The target is a bacterial GTP pyrophosphokinase, or possibly one domain of it: MGKKNSLDLAIQIATQAHSGQIDKAGQPYVLHPLRVMFQFDSEKERIVAVLHDVIEDSDMSLSEIKCCGFSDEITEALDCLSRKQAESYDDFIDRILTNKLACIIKIEDIKDNLNVTRLNKLQEKDLKRIYKYHQALGRLNNQFQK

The starting design is a 63-residue minibinder: EEEREREARRERNRRVGETVLRIFLENLEKAAPSASPEEREAYRKELEAVKPEVEEFLRRLLQ

Folding the sequences together gives this model.
């Protein structure tokens, strides 16, 4: 665990960033990045997975994450995984497709988001979101082949 | 040789699970003396929600 200090830090950051956030089912939001992290084996993949929503869902910036000492490979993947203002979802996926690490993280992110068994009720907005996610998943799976 | 690799992988994953639980427990313990009842309850709810996720992760290690 020389690298365990880096993963420890990433988990601490995610826990703090998502503190008090609630998912659609009323559970702590932080469970989502943890479940995504658990799908991976390497420290690098786990760090990106657990941090993948921090920039989007908190006040923490990419530069602040860089200052914590994470490698360029990790921070580049996190940048790809953070949707920009005014960016279409398709353009966002296009950016992710340029980065293998971001791509494999996004696949597991989408799979967790597609788990409708956590929802109390399906609404029309959920169906549109599911369709969008399923289309994106097809594009991501084809790029680097899982 | 493969048994050693599988056990090393299980140990690494066990340590990840332990790290997750330790972080949430530490958040609760650090908050408890000075936190409001609402803040302490929020930390406790997070810890209780994380436990089954870690247990499921560790359970899969035996497969």
């Amino acid at each position: 665990m020389g690298k365990k200090n880096s993963l420890d830090l990433a988990i601490q950051i995610a826990t703090q960033a998502h503190s008090g956030q609630i998912d659609k089912a009323g559970q702590p939001y932080v469970l989502h990045p943890l479940r995504v992290m658990f799908q991976f084996d390497s420290e690098k993949e786990r760090i990106v997975a657990v941090l993948h929503d921090v920039i989007e869902d908190s006040d923490m910036s990419l530069s602040e994450i860089k200052c914590c000492g994470f490698s360029d490979e990790i921070t580049e993947a996190l940048d790809c995984l953070s949707r920009k203002q005014a960016e279409s979802y398709d353009d966002f996926i296009d950016r992710i497709l340029t980065n293998k690490l971001a791509c494999i993280i996004k696949i597991e992110d989408i799979k967790d988001n597609l788990n409708v068994t956590r929802l109390n009720k399906l609404q029309e907005k959920d169906l549109k979101r599911i369709y969008k996610y399923h289309q994106a998943l097809g594009r991501l799976n084809n790029q680097f082949q899982k | 040789e493969e048994e050693r690799e599988r056990e090393a992988r299980r140990e690494r994953n066990r340590r990840v699970g332990e790290t997750v639980l330790r972080i949430f427990l530490e958040n609760l313990e650090k908050a408890a003396p000075s936190a409001s009842p609402e803040e302490r309850e929020a930390y406790r709810k997070e810890l209780e929600a994380v436990k089954p996720e870690v247990e499921e992760f560790l359970r899969r290690l035996l497969q």

The site on the target combines a hydrophobic patch, including I11, V30, L31, L34 and F38, with a loop running from S19 to P28 and the charged residues D8, R35, D41 and R46. The binder meets it with two helices. Its first helix lays V20, I23 and F24 against the target, and its second contributes E46, A49, V50, E53 and F57.

All structures and binding effects here are computed, not measured in a laboratory. Each candidate is built from the best design so far, the incumbent, and compared with it.

## Candidate 1: E46Q

With E46Q, predicted affinity falls. This second-helix position rests against target P28 whether it holds glutamate or glutamine. The substitution keeps the shape and removes the negative charge, so the carboxylate may matter, although the contacts do not show why.

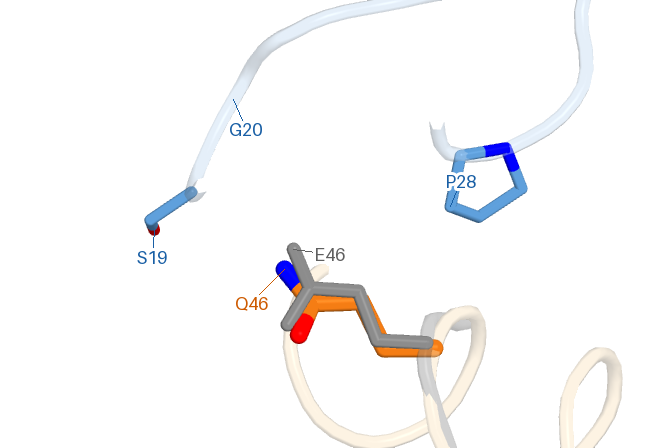
E46Q near target S19, G20 and P28, with the old side chain in gray, the new one in orange and target residues in blue. Each close-up shows one of several predicted models, with close polar atoms joined by dashes; some don't hold up in repeat predictions, and the text doesn't count them.

## Candidate 2: F24S

F24S is expected to hurt badly. In the incumbent, the phenylalanine reaches from the first helix to target T15, V30 and L34. With serine, the binder cannot be placed on the target with confidence. A small polar side chain is probably a poor replacement for a ring that covers so much hydrophobic surface.

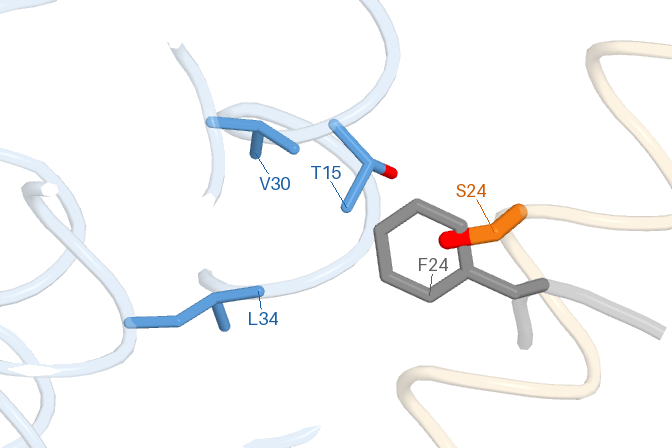
F24S with target T15, V30 and L34.

## Candidate 3: A42L

The A42L candidate is predicted to bind more tightly. Alanine at this second-helix position makes no lasting contact, whereas leucine reaches G20 in the target loop. Binder E46 also gains a hydrogen bond to target S19, so the longer side chain may help seat this end of the helix. A42L is carried forward.

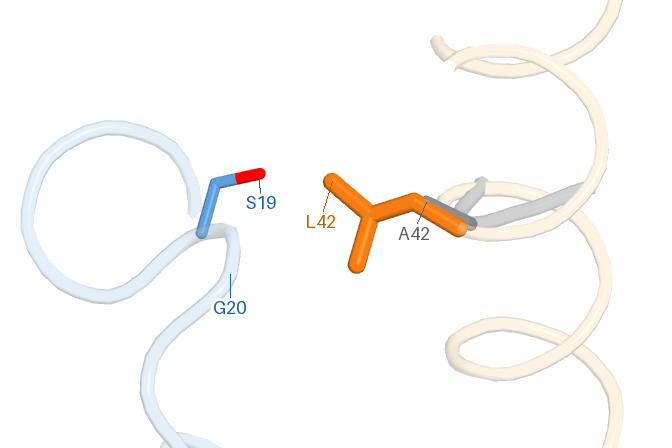
A42L beside target S19 and G20.

## Candidate 4: F24A and E53L

Pairing F24A with E53L makes predicted binding much weaker. Alanine loses the ring's contacts with target T15, V30 and L34. On the second helix, leucine lies against target L34, R35 and F38 but cannot keep glutamate's salt bridge to R35. Either loss could be costly, and their effects are not separated here.

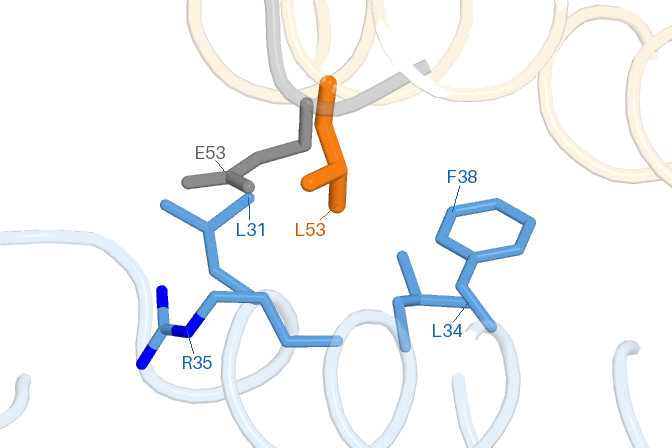
E53L among target L31, L34, R35 and F38.

## Candidate 5: N27H

Predicted affinity falls sharply with N27H. The first-helix asparagine only grazes target T15, while histidine packs against it and hydrogen-bonds to target S19. Meanwhile, binder E46 loses its own bond to that serine, and binder E53 leaves target L31. The new contacts may come at the expense of existing ones, though that hardly explains so large a drop.

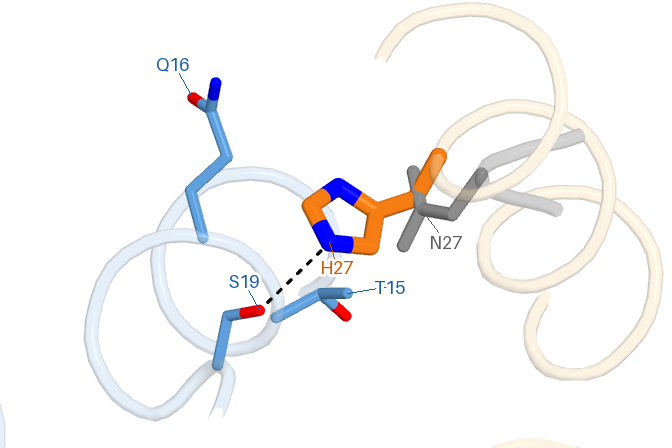
N27H near target T15, Q16 and S19.

## Candidate 6: A49G

A49G leaves predicted affinity about where it was. The second-helix alanine touches target P28 and L31, and glycine retains only a faint contact with the latter. Binder E46 loses its bond to target S19, while binder V16 gains packing against target L7. The methyl group appears dispensable, but the incumbent stays.

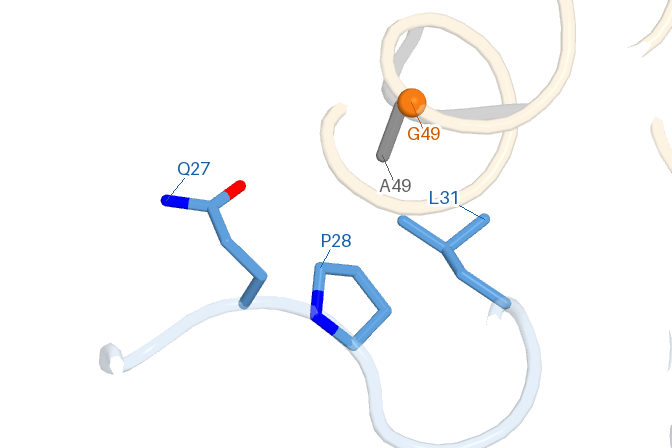
A49G beside target Q27, P28 and L31.

## Candidate 7: F24V and F57E

With F24V and F57E, the design is predicted to bind far more weakly. Valine merely brushes target T15 and no longer reaches V30 or L34. Glutamate still meets target F38, but puts a charge where two aromatic rings lay together. Both substitutions plausibly weaken the hydrophobic interface.

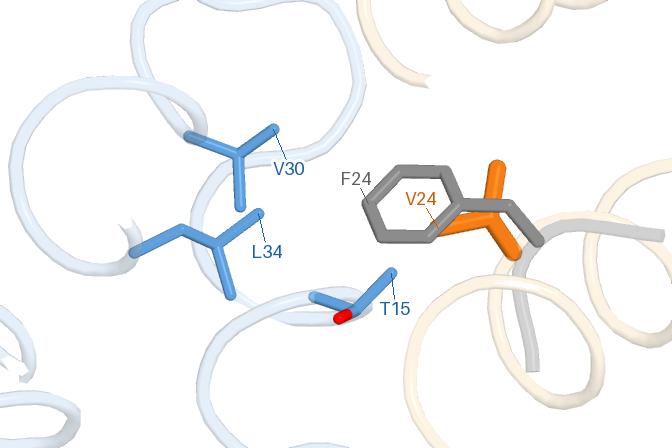
F24V with target T15, V30 and L34.

## Candidate 8: R9L and V16Q

R9L and V16Q, both on the first helix, are together expected to hurt considerably. Leucine gives up arginine's salt bridge to target D41. Glutamine replaces valine's light contacts with packing against target L7 and a hydrogen bond to target R46, but binder R22 loses its salt bridge to target D8. The lost charge pairs, or a polar group in largely nonpolar surroundings, may outweigh the gains.

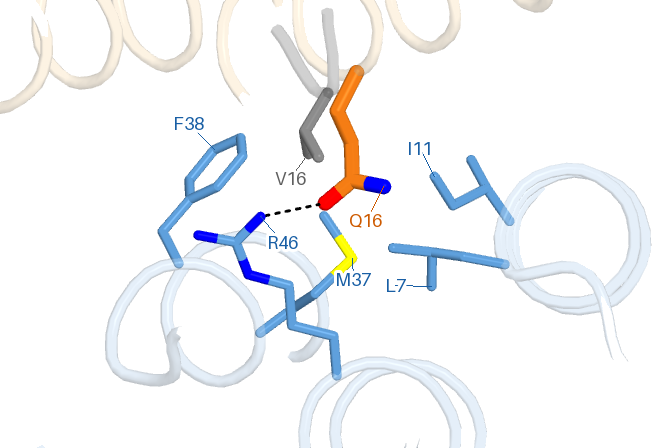
V16Q among target L7, I11, M37, F38 and R46.

## Candidate 9: K45R

Predicted binding is essentially unchanged by K45R. The second-helix lysine skims target P28, and the arginine finds no consistent partner in this model. That fits a charge-preserving swap at the edge of the interface, and the substitution is not kept.

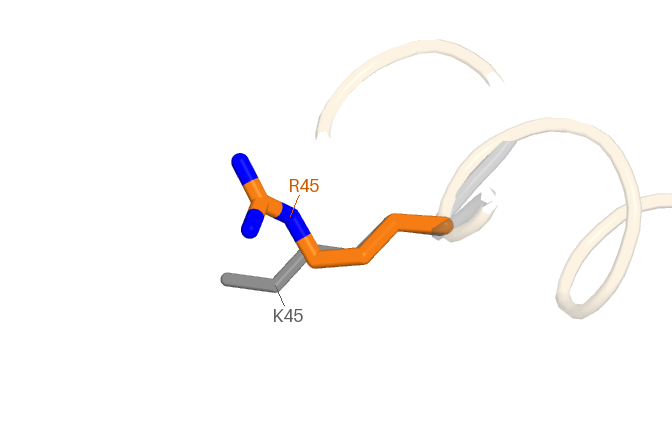
K45R, with no target residue close enough to be drawn.

## Candidate 10: T19A, E46T, E56R and F57Y

Combining T19A, E46T, E56R and F57Y makes predicted affinity fall steeply. Alanine loses most of threonine's contact with target D8. Binder T46 still touches target P28 but lacks glutamate's hydrogen bonds to target S19 and the G20 backbone. Binder position 56 remains off the interface, and tyrosine stays against target F38. The lost loop bonds are a reasonable suspect, but no substitution is isolated.

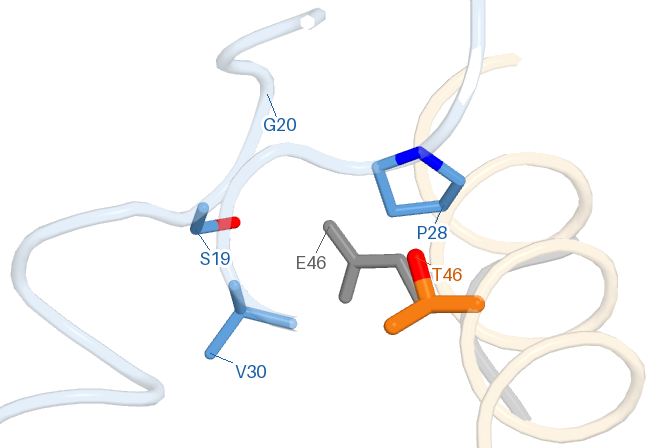
E46T near target S19, G20, P28 and V30.

## Candidate 11: E46G

On its own, E46G gives much weaker predicted binding. The hydrogen bonds to target S19 and the G20 backbone disappear, and little contact with target P28 remains. Glycine also tends to destabilize helices. Together with the glutamine result, this suggests that both the reach and the carboxylate of glutamate suit the loop.

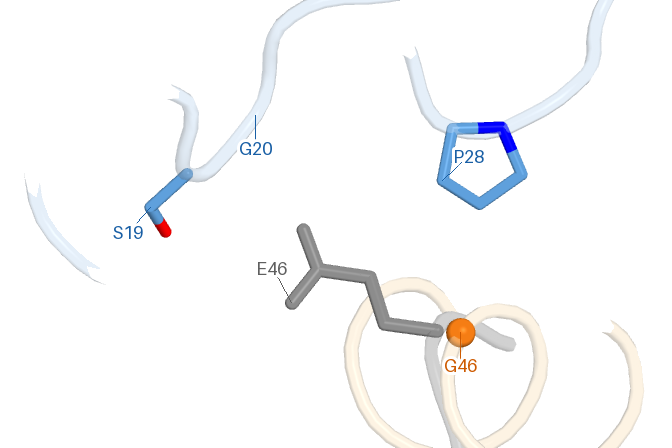
E46G beside target S19, G20 and P28.

## Candidate 12: F24V and K45R

The candidate carrying F24V and K45R is predicted to bind much more weakly. Valine again falls short of target V30 and L34. New hydrogen bonds, from the arginine to the target G26 backbone and from binder N27 to target T15, do not make up for it. Since K45R alone is neutral on this incumbent, the missing ring is the likely cause.

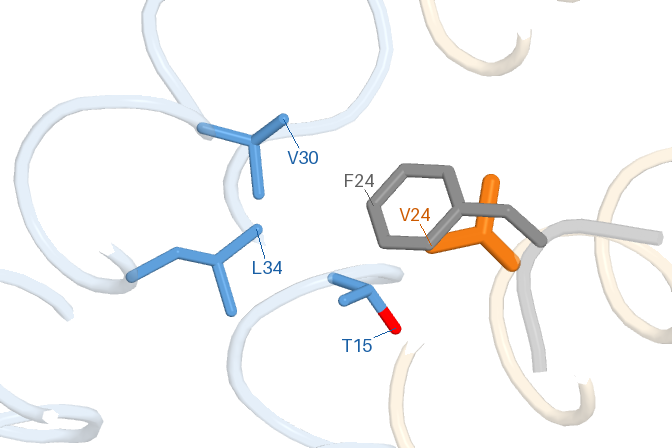
F24V facing target T15, V30 and L34.

## Candidate 13: E2S and K45R

With E2S and K45R, predicted affinity rises. Arginine trades lysine's glancing contact with target P28 for a hydrogen bond to the target G26 backbone, while binder R9 loses its salt bridge to target D41.

The only sequence difference from the neutral candidate 9 is E2S, yet neither residue at that position, near the binder's N terminus, holds any contact with the target. The contacts therefore do not explain why the pair does better. Both substitutions join A42L in the incumbent.

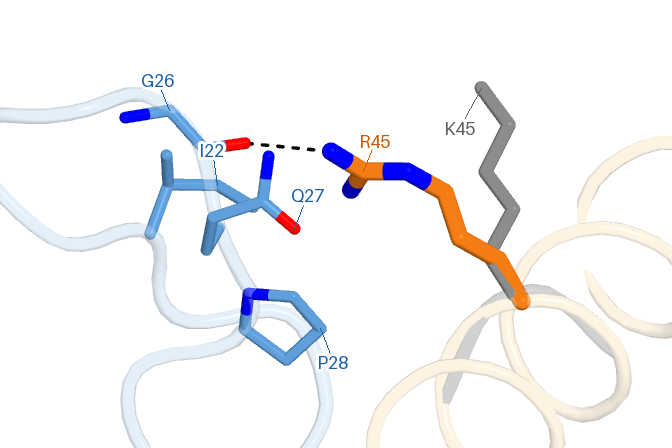
K45R near target I22, G26, Q27 and P28.

## Candidate 14: L25R, N27H, A49G and L61R

As a group, L25R, N27H, A49G and L61R are expected to help. Near the end of the second helix, binder L61 has no steady partner. Arginine there hydrogen-bonds to the backbone of target F38 and Q39 and forms a salt bridge with target D41, though it also approaches the positive target R46.

Binder position 25 stays off the interface, and glycine again loses most of alanine's packing. Histidine meets target T15 and takes over the bond to target S19 from binder E46, as it did when N27H alone fared so poorly. The new contacts of binder R61 are a tempting explanation for the gain, but it is not tested alone. All four substitutions are carried forward.

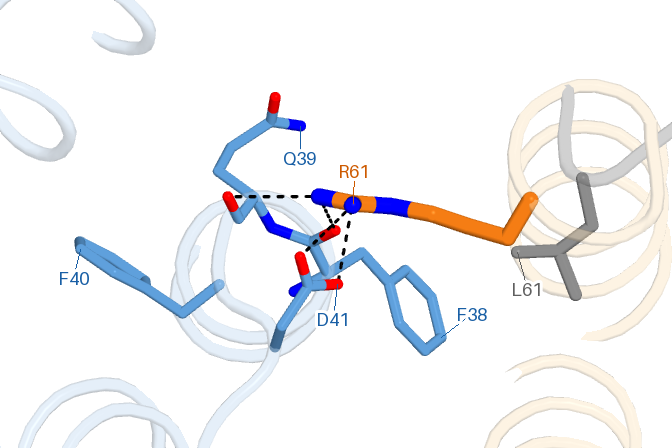
L61R with target F38, Q39, F40 and D41.

## Candidate 15: F24V, H27F, A32I and R61K

Predicted affinity holds roughly steady with F24V, H27F, A32I and R61K. Valine loses the ring's packing as before, but binder F27 spreads across target T15, Q16 and S19. Binder E46 regains its bond to target S19 and reaches target V30. Lysine keeps the salt bridge to target D41 without arginine's backbone bonds, and isoleucine has no partner. Gains near the loop may offset the losses, and the incumbent stands.

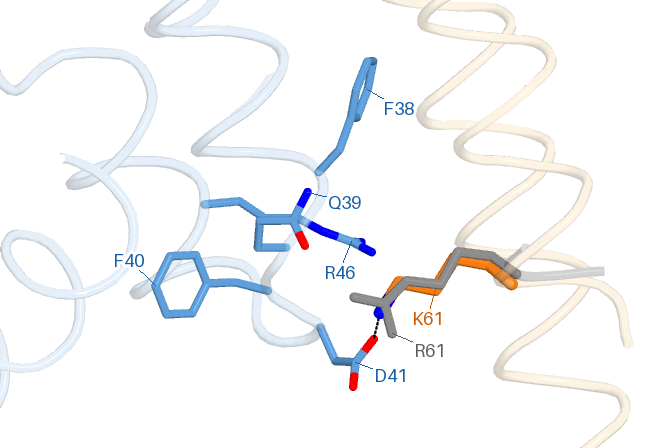
R61K near target F38, Q39, F40, D41 and R46.

## Candidate 16: R12D and F24V

R12D with F24V is predicted to bind about as tightly as the incumbent. Aspartate gives an unengaged first-helix position a salt bridge to target R46. Valine again only grazes target T15, but binder H27 extends its packing to target Q16 and S19, and binder R15 pairs with target D8. These additions may be why valine is tolerated here. Neither substitution is kept.

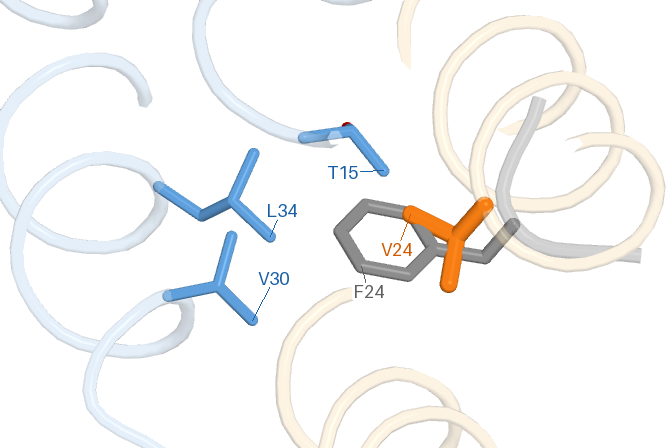
F24V alongside target T15, V30 and L34.

## Candidate 17: R12D and A31L

R12D and A31L make little difference to predicted binding. The aspartate again pairs with target R46, while binder position 31 makes no steady contact as either alanine or leucine. A surface salt bridge may repay little more than the cost of drawing its charges out of water. The incumbent is unchanged.

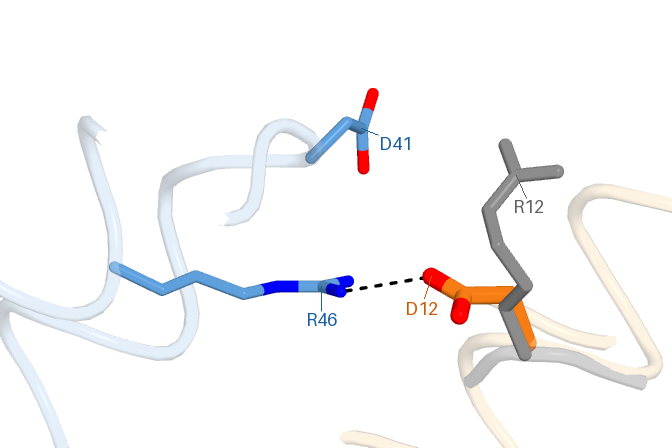
R12D beside target D41 and R46.

## Candidate 18: H27Y and E46Y

Introducing H27Y and E46Y makes predicted binding far weaker. Binder Y27 preserves histidine's contact with target T15 and its bond to target S19. Binder Y46 keeps glutamate's contacts with target G20 and P28, and adds a backbone bond to target H18 and packing against target V30. Binder I23 slips off target T15, but the contacts do not account for the drop. Crowding or the missing carboxylate may contribute.

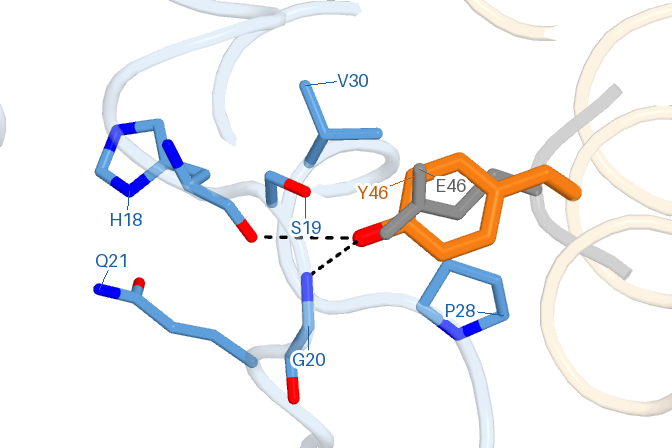
E46Y among target H18, S19, G20, Q21, P28 and V30.

## Candidate 19: L42I, V54A, F57H and R60K

Predicted affinity falls a long way with L42I, V54A, F57H and R60K, all on the second helix. Isoleucine keeps the contact that leucine now makes with target I22 and adds target G20, while lysine loses a faint contact with target Q39.

Around target F38, alanine remains in light contact, histidine replaces phenylalanine as a packing partner, and binder V20 loses its hold. A smaller, more polar covering for that target ring could be responsible, although the four effects cannot be separated.

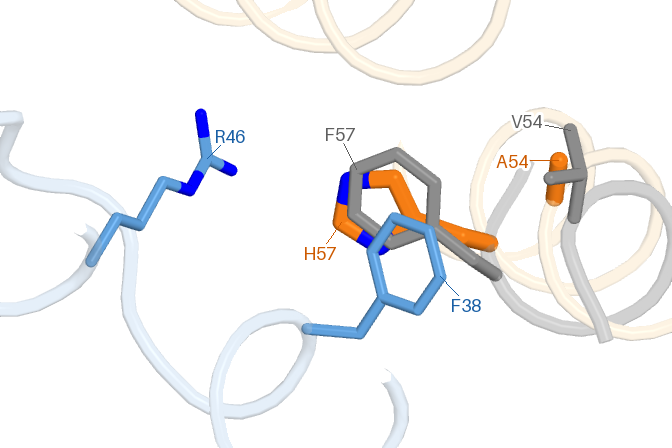
F57H and V54A near target F38 and R46.

## The final design

Candidate 14 is the best overall, and its predicted binding is much stronger than that of the starting design, with a confidently modelled interface. It carries E2S, L25R, N27H, A42L, K45R, A49G and L61R.

Its sequence is: ESEREREARRERNRRVGETVLRIFREHLEKAAPSASPEERELYRRELEGVKPEVEEFLRRRLQ

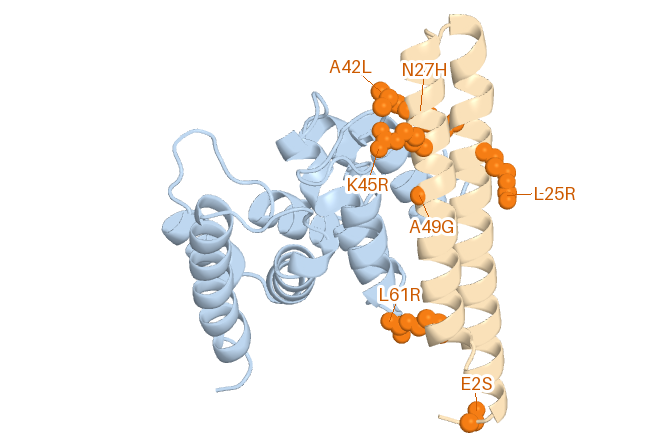
The final complex, with the target in pale blue, the binder in pale orange and side chains that differ from the start as orange spheres.

## What this target wants from a binder

The predictions favor a hydrophobic center. Binder V20, I23 and F24 cover the target surface around I11, T15, V30 and L34, binder V50 meets target L31 and L34, and binder F57 lies against target F38. Phenylalanine is the safest choice at binder positions 24 and 57. Valine at 24 breaks even only in later designs that have a ring at 27 and other changes, and every replacement at 57 appears in a combination with much weaker predicted binding.

Along the target loop, the models prefer glutamate at binder position 46, where it bonds to the target G20 backbone, and leucine over alanine at 42. Binder H27 and R45 add hydrogen bonds to this loop, but each belongs to an improvement only in company, and N27H alone is expected to hurt badly.

At the rim, the favored design pairs opposite charges: binder R22 with target D8, binder E53 with target R35, and binder R61 with target D41. An extra salt bridge to target R46 brings no clear predicted gain in the combinations tried.

The predictions argue against very small residues at binder position 24, against replacing binder E46 and, less certainly, against polar side chains beside target F38. They also give reason to judge each substitution in its full sequence, since added contacts can accompany weaker predicted binding.